# Shaping a minibinder for CCA tRNA nucleotidyltransferase

A valine on a surface loop marks the hydrophobic side of an otherwise arginine-rich site on the target, CCA tRNA nucleotidyltransferase from Gammaproteobacteria. All structures and binding changes described here are computed predictions, not experimental observations.

Target sequence: MQVYLVGGAVRDELLCLPVKDRDWVVVGATPKQMAQQGFRPVGKDFPVFLHPKTHEEYALARTERKQGRGYKGFKVIASPEVTLEEDLLRRDLTVNAMAKDAAGKLYDPYNGQQDLNNKLLRAVSEAFSEDPLRVLRTARFAARFAHLGFSVEAGTLTKMQQLSSSGELSFLTAERVWVEVEKALATQTPSVFFKVLASVGAVEKLWPPLAKQLQENPACLAWLDKAATQPAKITISLPQRLALLGWGAAAEFAGQLASCLMLPKDYLKHLNALLAIQNQPALENLQAEAALAMFDALDAWRQVELFNAVIDLTGLTQATVHATELKNWLEAARAIKAADLVAQGIKGPQVGTELRKLRLEKLTGLALTNLA

Starting binder, 63 residues: MKLLKKFFRLFNKVFKDQPPLTFEKAWKIIEEENLENFQELFDYKAKKYGVPSQPMPEYDDDD

A model of the two together, with the target as the first chain:
């Protein structure tokens, strides 16, 4: 049995980047032999095991075997006779198809080192096209490594374009698509993910509302990258980053995007909130009536953290936004509580009217002190 | 994404009314209850809390 470090760990070591996760491939072993060595299977019929001490993942070498008709007609085979080269051949990119043994010897049957030196993301083989998710994965790696000068190799772009135009992307599950989008949002240059996918026609096929948005408001991608490169002490969450795709869009954009991209609830909330707030007059003109209208529009009374997260996005895109003041105004207005008015004997229908009146008076006073 | 990271994401989504399960706690339960794998841990907890069990997450390309 032979054990190899594979994939992203080998690539990242060669790039002198921190290695976050290690994946291992085992050649020439059966599940019984893995158990005898103390490895614990992750699932009942899965060819993936945990090391007894490090708890790192060890997979039996696997290859693809044609099994007749249907979607692509391929089956993954994991068995002791599968070679390291066969395992590496089925991978997406040459830079991800390298292995290192226990002695530190590098195995590179598909010239991944040459592509690293030339900063190229290149498909290993024609097997690239067997999983259309690789279109999105390649765009995600392009986004991750753009700051190092990487680009997608021309022949690989052609494969991505063919997969996009042929309708193969329509068979991807929503969950698999979302995982790649979320990973791309977490990179230093998330705009590259969308630009690469647009260049191969994938955005138009996957997310027609986003294709229109990118044509009409291309600056949204520049704001996305600005958010992704904020200093470490300033936290811009992934839901906040995704919301920037809606910068400059009409309110309908969120529902349109959600019809073709599975957005987790918190992501959709942030997008809707940005769309609701971005044209509010109070952002630049700190006036009591306009601020109350903005707080009502987002239900900021009950959703303070969401309001604060989205007001910070508007401040990121527009230097003239009164983000700090508007957060303080919301706090001041929220300190005037309906329960206190009820305790004073104000009747149900009049509570809302009186509450708004007192909040307006408070904010009017704050507005006058700012003018001073 | 690592197969186990996907597993804990699914587990903690299904059993959201319980404290989040960490790898260390999962490993301890597997050893103490003499379970064979993480699928059996899911089945064990699903039976305990009266919910349907779920298959392991899909096995994707490495990052």

The binder's helices cover that valine, target Val42, and nearby Leu50 and His55, while its acidic tail reaches the arginines. Every mutation is in the binder, and each mutant is built on and compared with the current lead, initially the starting design.

## The acidic tail and the second helix

What happens when p.Trp27Tyr is combined with p.Asp63Leu?

The pair is predicted to be neutral and is not kept. Binder Tyr27 still rests against target Arg40 but lacks tryptophan's reach to Leu50 and His55. Binder Leu63 gives up salt bridges to target Arg137, Arg140 and Lys183 and a backbone hydrogen bond to Arg11. The contacts do not explain why these losses are tolerated.

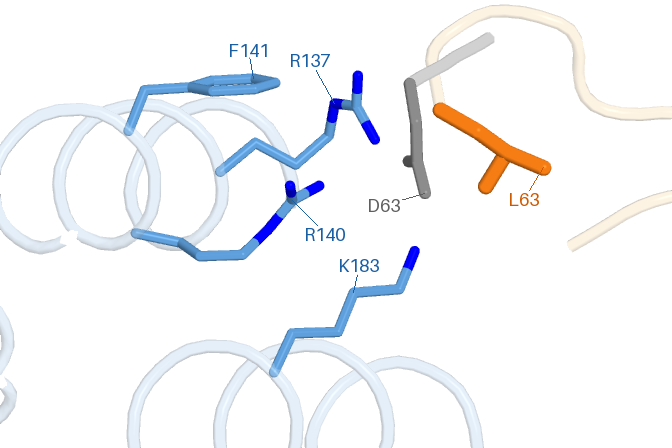
The p.Asp63Leu site, with the old side chain gray, the new one orange, and target Arg137, Arg140, Phe141 and Lys183 blue. Throughout, dashed lines are the polar contacts of just the one model drawn; the text follows the consensus of the predictions, so the two can differ.

What does adding a hydroxyl through p.Phe23Tyr do?

It is expected to reduce affinity, so the starting design stays. Binder Phe23 lies against target Leu50 and His55. Tyrosine keeps His55 and hydrogen-bonds to target Arg40, but leaves Leu50, while binder Ile30 loses touch with Arg40. The new polar bond may not repay the lost packing.

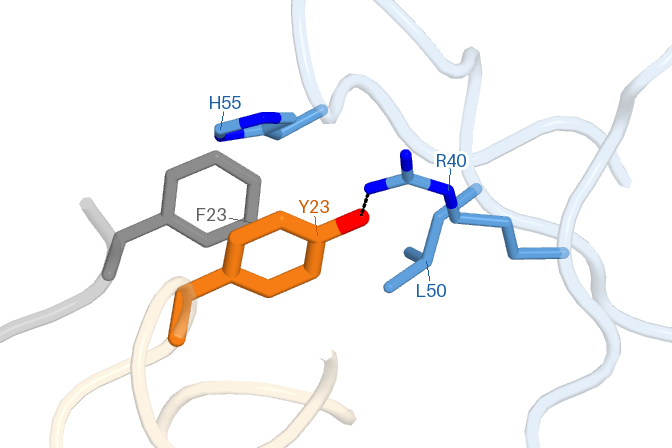
Mutation p.Phe23Tyr beside target Arg40, Leu50 and His55.

How does the binder respond to p.Lys5Arg with p.Asp62Asn?

This mutant is predicted to be beneficial and becomes the current lead. In the first helix, Arg5 forms a salt bridge with target Asp21, where lysine had no lasting partner. In the tail, Asp62 paired with target Arg91 but sat near the negative target Asp23. Asn62 hydrogen-bonds to Arg91 and rests against target Asp92 without that repulsion.

Binder Met1, Glu58 and Tyr59 also gain polar contacts with target Asp21, Arg176 and Asp23, respectively. Better charge matching is a plausible cause, though neither mutation can be credited alone.

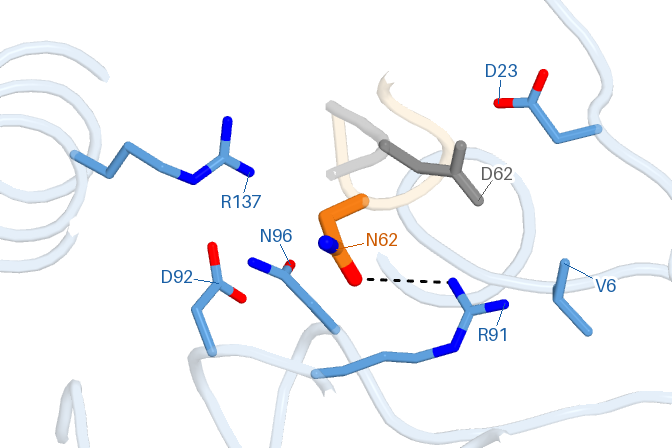
Mutation p.Asp62Asn among target Asp23, Arg91, Asp92 and Arg137.

What follows from p.Gln39Gly and p.Asp60Asn together?

A large reduction in affinity is expected, and both are discarded. Gln39, in the binder's third helix, shares a backbone hydrogen bond with target Val42 that is lost with glycine, perhaps through added flexibility. Binder Asn60 escapes the like charge of target Glu180 but forfeits salt bridges to Arg137 and Lys183. Either loss could matter.

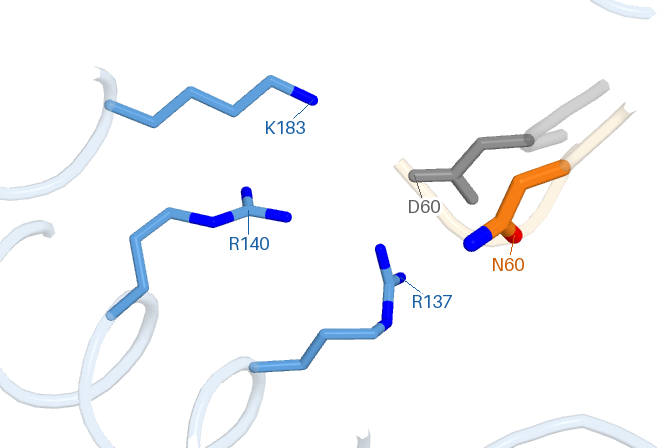
Mutation p.Asp60Asn near target Arg137, Arg140 and Lys183.

What if p.Asp63Phe puts an aromatic ring at the tail's tip?

The mutation is predicted to be strongly deleterious and is dropped. Aspartate's salt bridges to target Arg140 and Lys183 and its backbone bond to Arg11 give way to packing against target Asp23. Distant backbone bonds from binder Met1 and Gln39 vanish too. Since leucine was tolerated here in an earlier double mutant, charge loss may not be the whole explanation; the ring's bulk or the already less acidic tail could contribute.

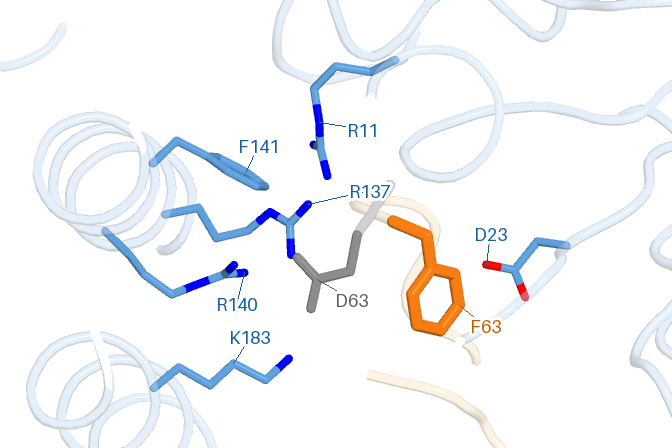
Mutation p.Asp63Phe with target Arg11, Asp23, Arg140 and Lys183.

## The second helix and the loop after it

How does a small polar side chain fare in p.Phe23Ser?

It is expected to reduce affinity, and the current lead stands. In that lead, binder Phe23 leans on target His55, whereas serine makes no consistent contact. Binder Trp27 also shifts from His55 to target Leu50, so the cost may come from leaving the histidine less covered.

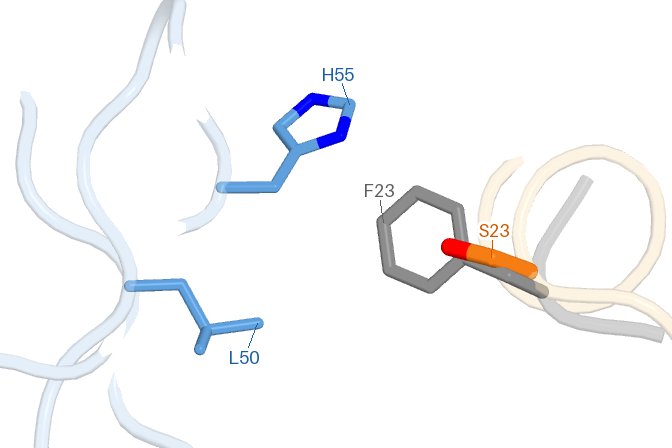
Mutation p.Phe23Ser opposite target Leu50 and His55.

What comes of lengthening a loop side chain with p.Asn37Gln?

The change is predicted to be deleterious and is not carried forward. Binder Asn37 fits against target Pro41, Val42 and Gly43. Glutamine reaches the backbone of target Lys44 with a hydrogen bond but loses Val42, suggesting that the shorter amide suits this loop better.

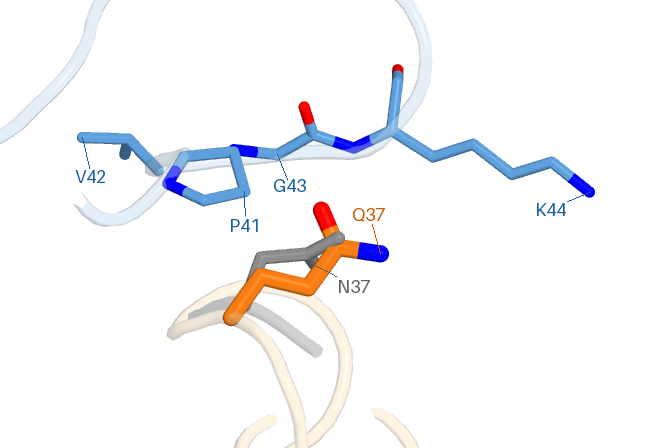
Mutation p.Asn37Gln along target Pro41, Val42, Gly43 and Lys44.

And if both positions change, through p.Phe23Gln and p.Asn37Asp?

Affinity is expected to fall, so neither is kept. Binder Gln23 replaces ring packing on target His55 with a hydrogen bond, and binder Trp27 again moves from His55 to Leu50. Binder Asp37 bonds to the backbone of target Lys44 but leaves Pro41. Both trade packing for polar contacts, and their effects cannot be separated.

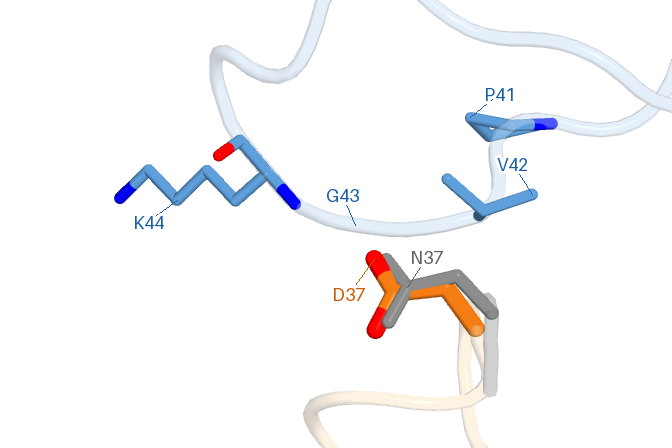
Mutation p.Asn37Asp beside the target loop from Pro41 to Lys44.

## The middle of the tail and the first helix

What is the effect of p.Arg5Lys alongside p.Asp61Ser?

The combination is predicted to be deleterious and is set aside. Binder Lys5 preserves the salt bridge to target Asp21. Binder Asp61, however, bridged target Arg62, Arg90 and Arg91, and serine offers that cluster only a hydrogen bond to Arg91. The missing negative charge is the likelier cause, although it is not tested alone.

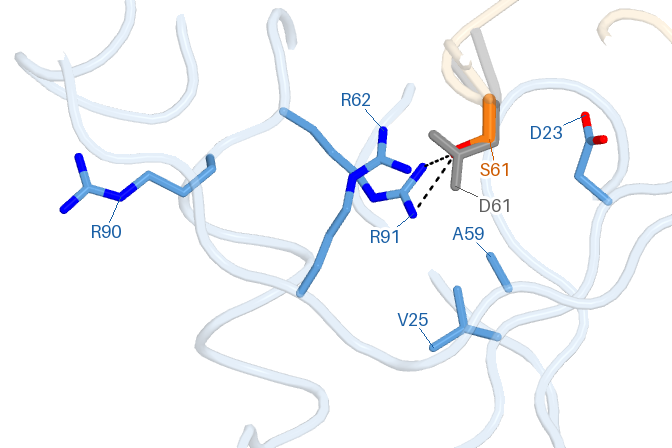
Mutation p.Asp61Ser amid target Asp23, Arg62, Arg90 and Arg91.

How do the neighboring mutations p.Asp61Met and p.Asn62Gln play out?

They are expected to reduce affinity sharply, leaving the current lead in place. Binder Met61 lies against target Arg62, Glu64 and Arg90 but cannot form aspartate's salt bridges. Binder Gln62 swaps its hydrogen bond to target Arg91 for bonds to Asp92, Arg134 and Arg137, while binder Met1 and Lys2 lose target Asp21. The new bonds apparently cannot offset these losses.

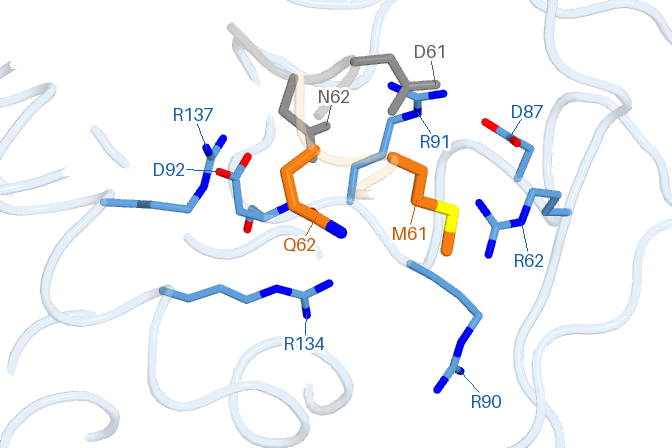
Mutations p.Asp61Met and p.Asn62Gln with target Arg62, Arg90, Arg91, Asp92, Arg134 and Arg137.

## The patch around target Leu50

What do p.Leu4Phe and p.Arg5Gln do in the first helix?

Together they are predicted to be highly deleterious, and neither is retained. Binder Phe4 keeps leucine's contact with target Leu50 and its backbone bond to Glu57, and now also presses against Glu57. Binder Gln5 loses the salt bridge to target Asp21, and binder Met1 and Lys2 lose backbone bonds. The bulky ring, the missing charge or both may unsettle the start of the helix.

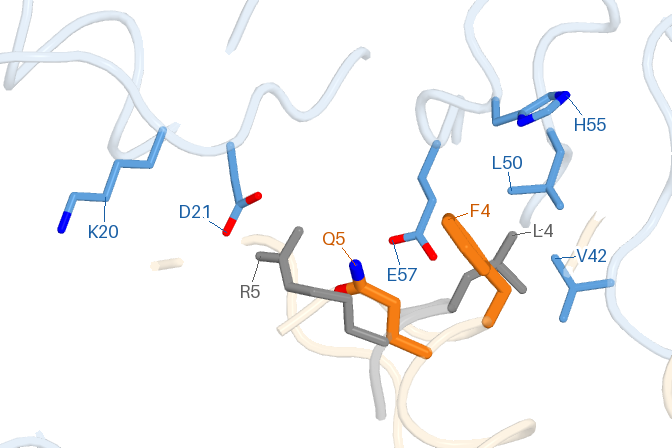
Mutations p.Leu4Phe and p.Arg5Gln near target Asp21, Val42, Leu50 and Glu57.

What about p.Leu4Met on its own?

It is expected to enhance affinity, and this mutant becomes the current lead. Binder Met4 retains target Leu50 and the backbone bond to Glu57 while also reaching Val42, which binder Leu3 releases. Its flexible, unbranched chain may fit this hydrophobic surface better. Binder Phe23 regains target Leu50, and binder Glu31 and Phe38 engage target Arg40, although binder Asn62 loses its hydrogen bond to Arg91.

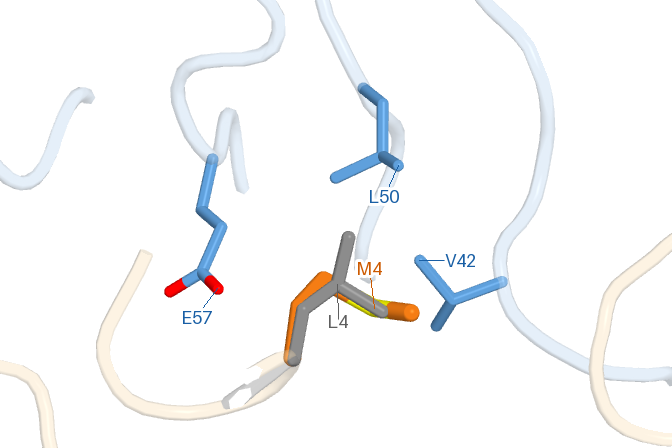
Mutation p.Leu4Met with target Val42, Leu50 and Glu57.

Where does p.Met4Ala with p.Glu36Asp leave the binder?

Predicted affinity drops steeply, so the current lead is unchanged. Binder Ala4 keeps the backbone bond to target Glu57 but reaches neither Val42 nor Leu50. Binder loop residue 36 only grazes the target in either form, which points to lost packing at position 4 without proving it responsible.

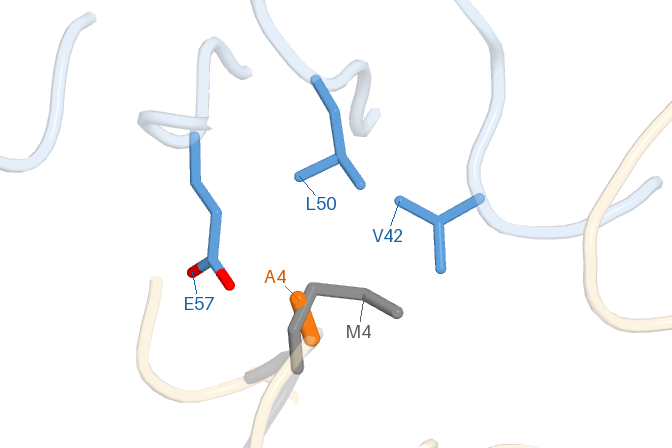
Mutation p.Met4Ala facing target Val42, Leu50 and Glu57.

How does an aliphatic side chain compare in p.Phe23Leu?

The swap is predicted to be neutral and is not adopted. Binder Leu23 holds on to target His55 but loses Leu50, while binder Gln39 picks up target Gly43. Set beside the tyrosine, serine and glutamine mutants, this suggests that nonpolar character matters more here than aromaticity.

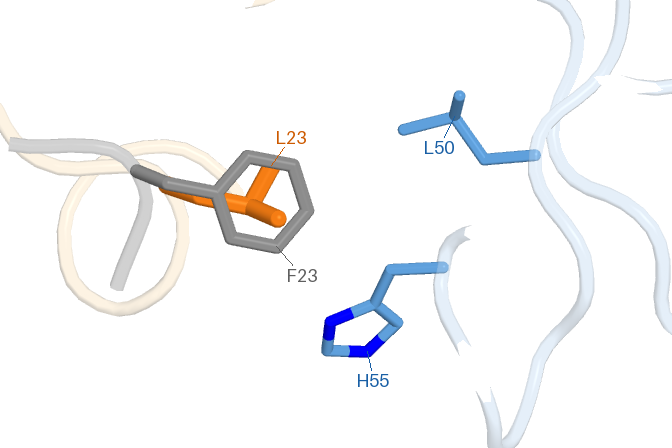
Mutation p.Phe23Leu next to target Leu50 and His55.

## The whole interface

The best design carries p.Leu4Met, p.Lys5Arg and p.Asp62Asn, which together are expected to enhance affinity greatly over the start.

Final sequence: MKLMRKFFRLFNKVFKDQPPLTFEKAWKIIEEENLENFQELFDYKAKKYGVPSQPMPEYDDND

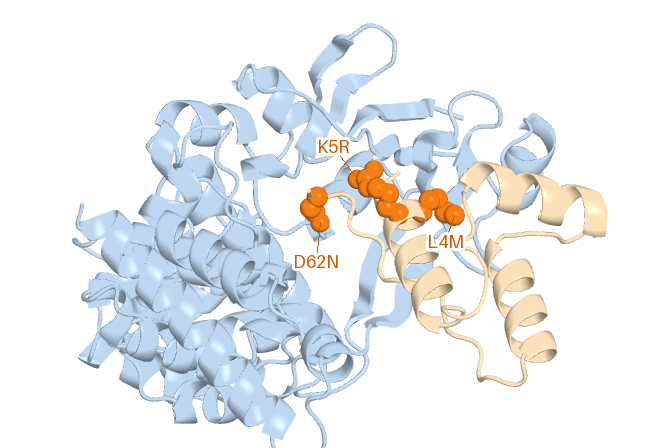
The final complex, with the target pale blue, the binder pale orange and side chains that differ from the start as orange spheres.

What does this target want from a binder?

On the hydrophobic side, the predictions favor methionine at binder position 4 against target Val42 and Leu50, phenylalanine or leucine at 23 against target His55, and asparagine at 37 along the valine's loop. Backbone hydrogen bonds frame this patch, from binder residues 2 to 4 to target Glu57, and from 38 and 39 to target Val42.

Elsewhere they favor locally matched charges, though this rests mostly on double mutants. That means a basic residue at binder position 5 for target Asp21, aspartates at 60, 61 and 63 for the target's arginines and Lys183, and a neutral asparagine at 62, where target acids lie close.

The predictions argue against polar groups at binder position 23 and phenylalanine at 63 and, less certainly, against glycine at 39 and alanine or phenylalanine at 4. They also tend to disfavor gaining a hydrogen bond at the price of snug packing or a well-placed salt bridge.